Engineer: The target is a lipocalin-like domain-containing protein from Alphaproteobacteria: MSVLGKWRIVELPGYEDDYADMVEPAYILFEKGRGEFAFGCVTGAFAGGAGHGSDRAAIAFDWNGNDELDPVCGFGSAELQADGSLRGEIRVHRGDEIRFIARRWPTFSTPC

The starting design is a 90-residue minibinder: SLAKKIKEIIEEAIEKLERLEDRFEEKLQEYLEEFVEEGGSEEAAEKFVRNVRNLTAKFKEKKEAYVNFYLRKIEKAIEEFLKENGLSPN

Predicted complex (target, then binder):
Amino acid sequence: MSVLGKWRIVELPGYEDDYADMVEPAYILFEKGRGEFAFGCVTGAFAGGAGHGSDRAAIAFDWNGNDELDPVCGFGSAELQADGSLRGEIRVHRGDEIRFIARRWPTFSTPC
Amino acid sequence: SLAKKIKEIIEEAIEKLERLEDRFEEKLQEYLEEFVEEGGSEEAAEKFVRNVRNLTAKFKEKKEAYVNFYLRKIEKAIEEFLKENGLSPN
Repeated sequence: MSVLGKWRIVELPGYEDDYADMVEPAYILFEKGRGEFAFGCVTGAFAGGAGHGSDRAAIAFDWNGNDELDPVCGFGSAELQADGSLRGEIRVHRGDEIRFIARRWPTFSTPC
Repeated sequence: SLAKKIKEIIEEAIEKLERLEDRFEEKLQEYLEEFVEEGGSEEAAEKFVRNVRNLTAKFKEKKEAYVNFYLRKIEKAIEEFLKENGLSPN
């Protein structure tokens, strides 16, 4: 019902399929009062965010982080979709607007 | 062709690593200039060493990540070629 929790970023439209996981498995995390993300060469963190609508699970935030070796900042947003996926964007100040598609982080794996 | 695809991946990897090295050198130069501007004091030296240590750790992490990433791309390209041509390894 909400954006809270950890999300596995499965696609960055316009990028090669494996770019998102270049450094680590790509994700975005929303917790009460904070959040963070990593994909490709970019990492970011934010303190809270402006929820949009009631429990429609939309959020907008200002973040700070790094692009490779450089400190960067920007804006982001995310919205829960009817199919349970998350769609959003990360806008890097003086840089690119990066769209993403994510699913709930997989929490189950059966050892064989 | 497989050779052309692998060559393209290698060229991308080299370009990525060269840009990372250029950025590392630029940031190192910035820290050197800061150290000189602060008169080379003991405090400036401690700050310089701390900054360079942190920068070097980030550089090594990213370099390793990029090398592993492009190696995986090459491995996948080879695997796909072999499957498409009925030559799959075990």

Where do they meet?

Analyst: Two binder helices face a site made mostly of loops, where the target's hydrophobic Met22, Val23 and Leu69 lie among its acidic Glu16, Asp18, Glu68 and Asp70. Every structure and binding verdict here comes from computation rather than measurement.

Engineer: Is the binder mutation Lys27→Leu, in helix 1, neutral for binding?

Analyst: No, it's predicted to be beneficial. A salt bridge to target Asp70 gives way to contact with target Leu69, which binder Arg23 and Lys58 now also reach. Covering that hydrophobic side chain seems worth more than the charge pair. This candidate becomes the reference, on which further mutations are made.

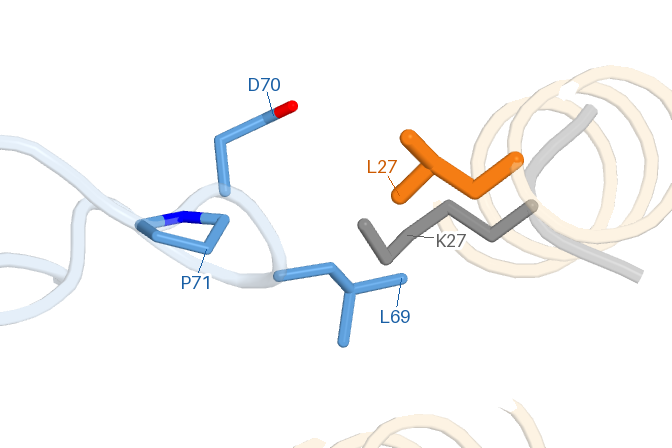
Lys27→Leu beside target Leu69 and Asp70, with the old side chain gray, the new one orange and target residues blue. Each close-up shows one of several predicted models, with close polar atoms joined by dashes; only those that persist from model to model count as bonds in the text.

Engineer: Would Phe69→His, in helix 2, make binding worse or better?

Analyst: Worse, by prediction. Both rings rest against target Asp18 and Met22, so the contacts don't explain it. Perhaps the more polar histidine suits methionine less.

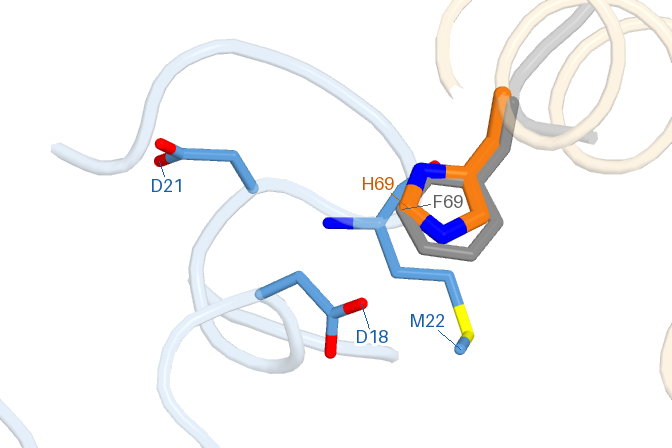
Phe69→His beside target Asp18 and Met22.

Engineer: After Leu27→Ala, does the binder attach better?

Analyst: No, it's expected to attach far less well, and no reliable pose emerges. Alanine is probably too short to cover target Leu69 as leucine does.

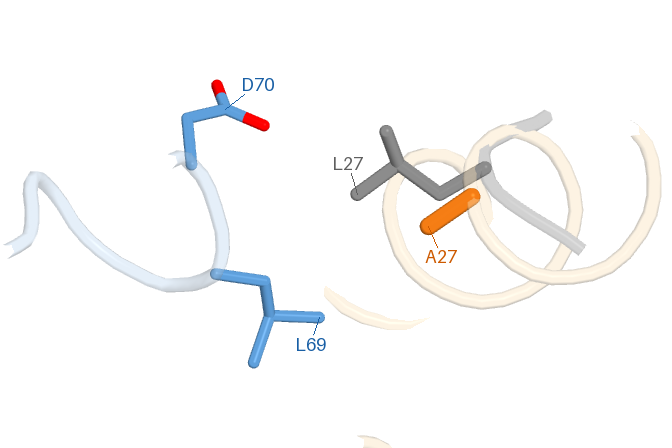
Leu27→Ala near target Leu69 and Asp70.

Engineer: Is Phe69→Val a neutral change?

Analyst: No, it's modelled as very detrimental. Valine leaves target Asp18 and only grazes Met22. Binder Lys73 also loses a salt bridge to Asp18, and binder Lys58 its hydrogen bonds to target Asn66 and the Leu69 backbone. Taken with histidine, this suggests the position needs both size and hydrophobicity.

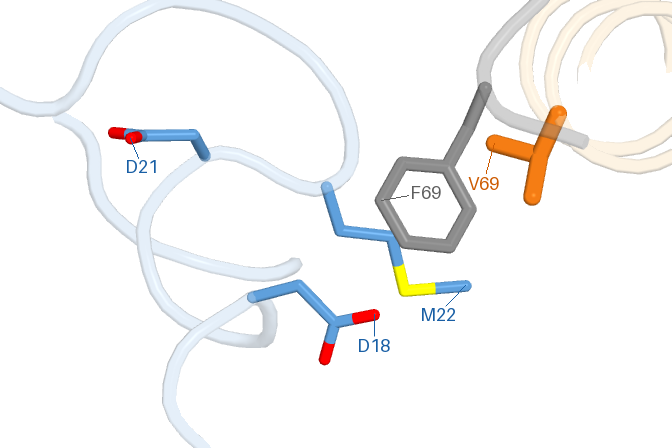
Phe69→Val near target Asp18 and Met22.

Engineer: Hypothetically, would Leu20→Tyr in helix 1 make the binder worse or better?

Analyst: Far worse, in the prediction. Leucine fits against target Glu68 and Leu69, whereas the tyrosine candidate can't be placed with confidence. The larger ring may not have room.

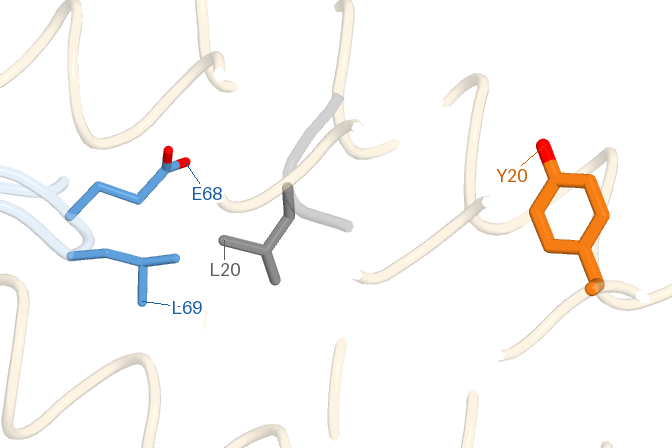
Leu20→Tyr laid onto the earlier design's pose, with target Glu68 and Leu69.

Engineer: Could you say whether it attaches better with Phe24→Met in helix 1 and Lys83→Met in helix 2?

Analyst: No, it's predicted to attach less well. Binder position 24 only brushes target Leu69 either way, and position 83 makes no lasting contact. Binder Lys16 gains a salt bridge to target Glu68, while binder Lys58 loses its hydrogen bonds. Neither mutation can be blamed individually.

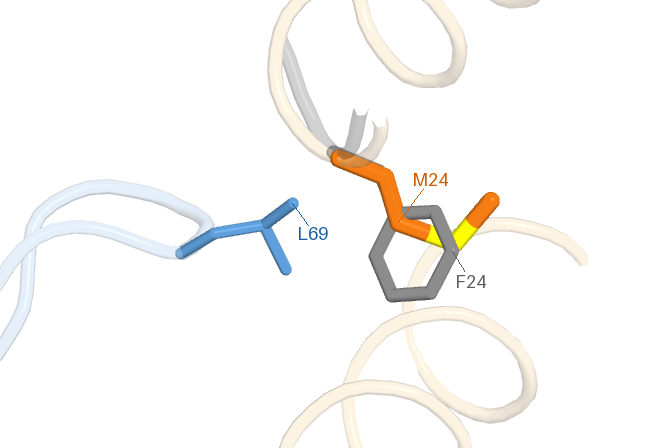
Phe24→Met near target Leu69.

Engineer: Is Lys16→Leu, in helix 1, neutral as far as binding goes?

Analyst: No, it's computed to be strongly detrimental. Lysine lies against target Met22, and with leucine there is no trustworthy pose. A long, positive side chain plausibly suits a methionine with acidic neighbours better.

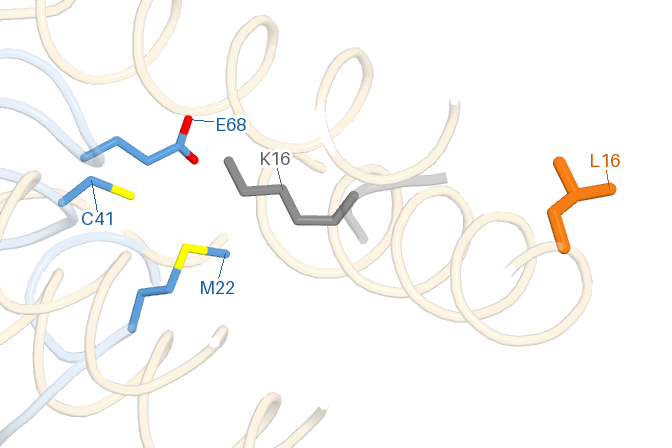
Lys16→Leu laid onto the earlier design's pose, with target Met22, Cys41 and Glu68.

Engineer: Would Arg23→Ser, on the same helix, bind worse or better?

Analyst: Much worse, as modelled. Serine still touches target Leu69, but the salt bridge to target Asp70 becomes a hydrogen bond. Binder Lys58 loses its hydrogen bonds too, although binder Tyr70 gains contact with target Met22. Arginine's charge and reach appear to matter.

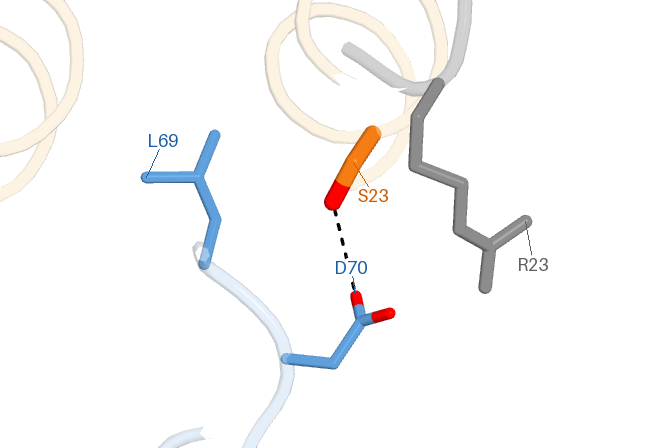
Arg23→Ser beside target Leu69 and Asp70.

Engineer: With Lys58→Glu and Tyr66→Arg, both in helix 2, does it attach better?

Analyst: No, predicted attachment is far poorer, with no dependable pose. In the reference, Lys58 hydrogen-bonds to target Asn66 and Leu69, while Tyr66 covers target Met22, Cys41 and Glu68 and hydrogen-bonds to that glutamate. Adding an acid near an acidic surface could hurt, as could losing the ring, but the effects can't be separated.

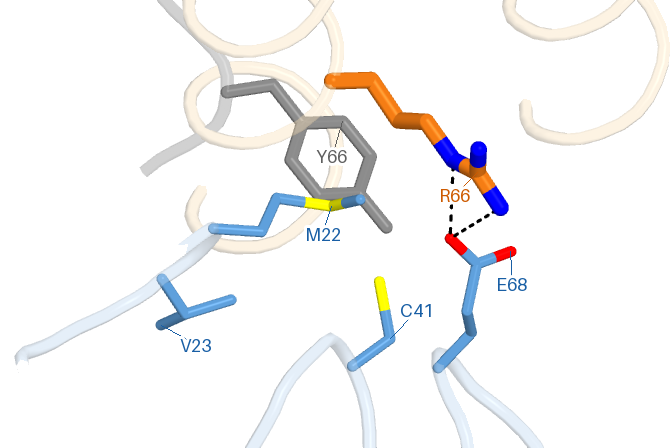
Tyr66→Arg with target Met22, Val23, Cys41 and Glu68.

Engineer: Is Lys16→Thr neutral?

Analyst: No, it's predicted to be detrimental. Threonine hardly reaches target Met22. Binder Tyr70 picks up that methionine and binder Arg19 pairs with target Glu68, apparently without making up the loss. Like leucine, threonine lacks lysine's length and charge.

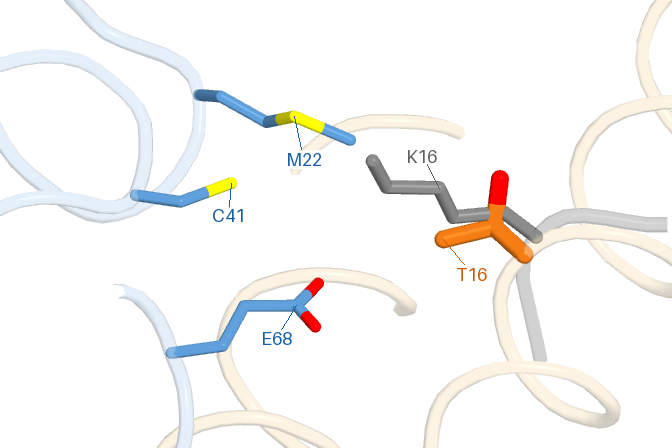
Lys16→Thr near target Met22, Cys41 and Glu68.

Engineer: Would Lys62→Val, in helix 2, make binding worse or better?

Analyst: Better, by prediction. Valine keeps the contact with target Glu68 and adds Leu69. Binder Lys16 shifts from target Met22 to a salt bridge with Glu68, and binder Phe69 reaches target Tyr19, though binder Lys58 loses its hydrogen bonds. A compact nonpolar side chain seems to fit well beside Leu69. This candidate, carrying Leu27 and Val62, is now the reference.

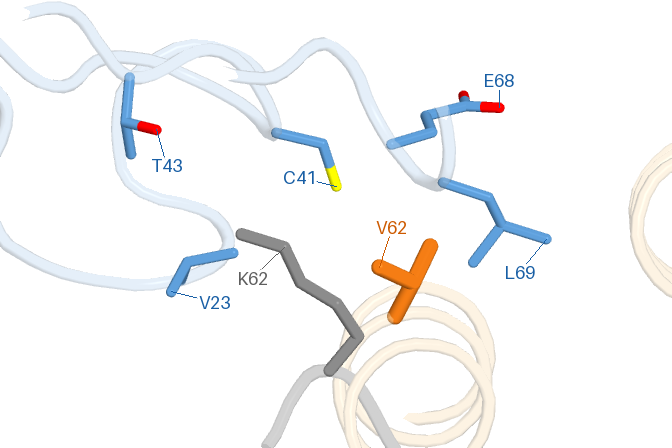
Lys62→Val with target Val23, Cys41, Glu68 and Leu69.

Engineer: After Glu38→Gly in helix 1, does the binder attach better?

Analyst: No, it's expected to attach about as before. Neither residue has a stable contact with the target, and the reference keeps Glu38.

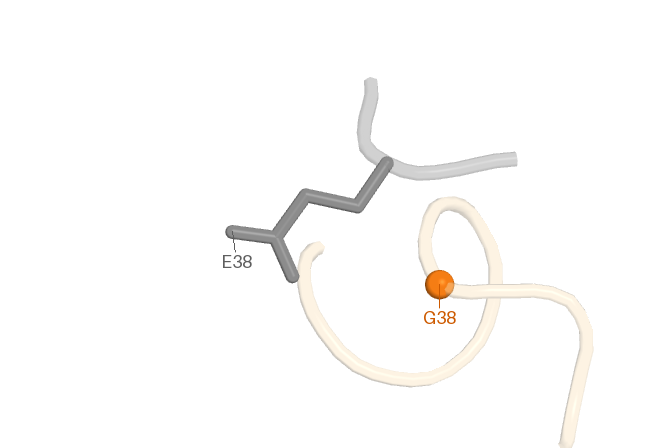
Glu38→Gly, with no target residue close enough to draw.

Engineer: Are Phe59→Tyr and Glu61→Ile, together in helix 2, neutral?

Analyst: No, they're modelled as beneficial. Tyrosine keeps phenylalanine's contact with target Leu69, and isoleucine just brushes target Val23, where glutamate has no lasting contact. Binder Lys58 regains its hydrogen bonds, and binder Ala65 meets target Met22. The helix may sit more snugly, but neither mutation earns the credit alone. Both join the reference.

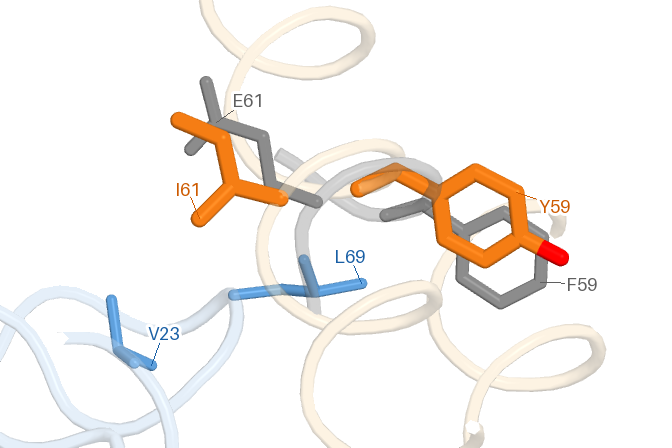
Phe59→Tyr and Glu61→Ile with target Val23 and Leu69.

Engineer: Would Ala65→Leu with Tyr66→Leu, in helix 2, be worse or better?

Analyst: Far worse, as computed. Leu65 keeps target Val23 but loses Met22. Leu66 only skims target Met22 and Cys41 and gives up Glu68, hydrogen bond included. Binder Val62 picks up target Leu69, but binder Leu55, Phe69 and Lys76 lose target Leu69, Tyr19 and Asp18, respectively. Either mutation could be responsible.

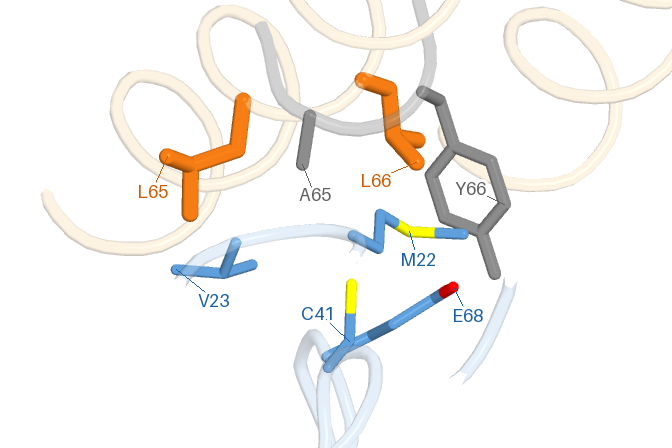
Ala65→Leu and Tyr66→Leu with target Met22, Val23, Cys41 and Glu68.

Engineer: Does it attach better after Ala65→Lys?

Analyst: No, it's predicted to attach far less well. Lysine keeps target Val23 and forms a salt bridge with target Glu24, yet loses Met22. Binder Val62, Phe69 and Lys76 also part from target Glu68, Tyr19 and Asp18, respectively. The new charge pair apparently can't repay a disturbed fit.

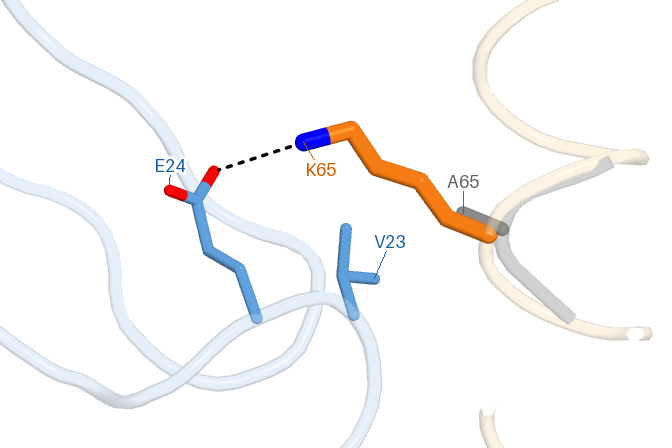
Ala65→Lys, with the old binder laid onto the new pose, beside target Val23 and Glu24.

Engineer: Is Ala65→Met a neutral change?

Analyst: No, it's computed to be very detrimental. Methionine touches target Val23 but not Met22. Binder Lys16 and Lys76 lose their salt bridges, and binder Phe69 loses target Tyr19. Every larger residue tried here loses Met22, which suggests that alanine's smallness lets the helix lie close.

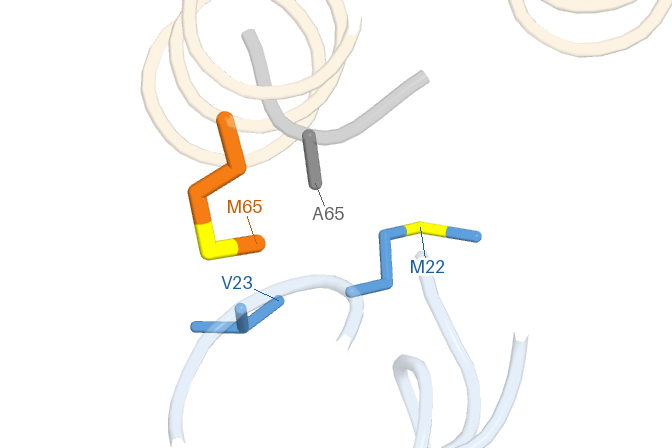
Ala65→Met beside target Met22 and Val23.

Engineer: Which candidate is best overall?

Analyst: The one carrying Lys27→Leu, Phe59→Tyr, Glu61→Ile and Lys62→Val. It is predicted to bind far better than the start, with a confidently modelled interface: SLAKKIKEIIEEAIEKLERLEDRFEELLQEYLEEFVEEGGSEEAAEKFVRNVRNLTAKYKIVKEAYVNFYLRKIEKAIEEFLKENGLSPN

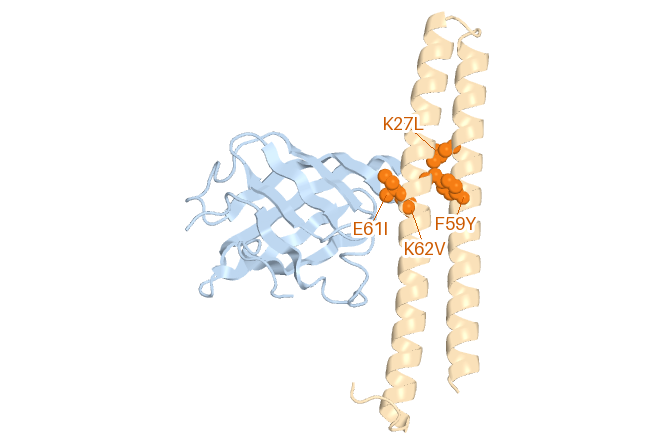
The final complex, with the target pale blue, the binder pale orange and side chains that differ from the start as orange spheres.

Engineer: What does this target want from a binder?

Analyst: The predictions favor nonpolar cover around target Leu69 and neighbouring Glu68, supplied by binder Leu20, Leu27, Leu55, Tyr59 and Val62. Around target Met22, they favor a tiny residue at binder position 65 and a large hydrophobic ring at 69. Binder Tyr66 looks valuable too, though it is never changed alone.

Positive binder side chains complete the interface: Lys16 pairs with target Glu68, Arg23 with Asp70, Lys73 with Glu16 and Lys76 with Asp18, while Lys58 hydrogen-bonds to target Asn66 and the Leu69 backbone. On the binder, the predictions argue against adding bulk at 20 or 65, shrinking 27 or 69, and trading the long positive side chains at 16 and 23 for shorter neutral ones.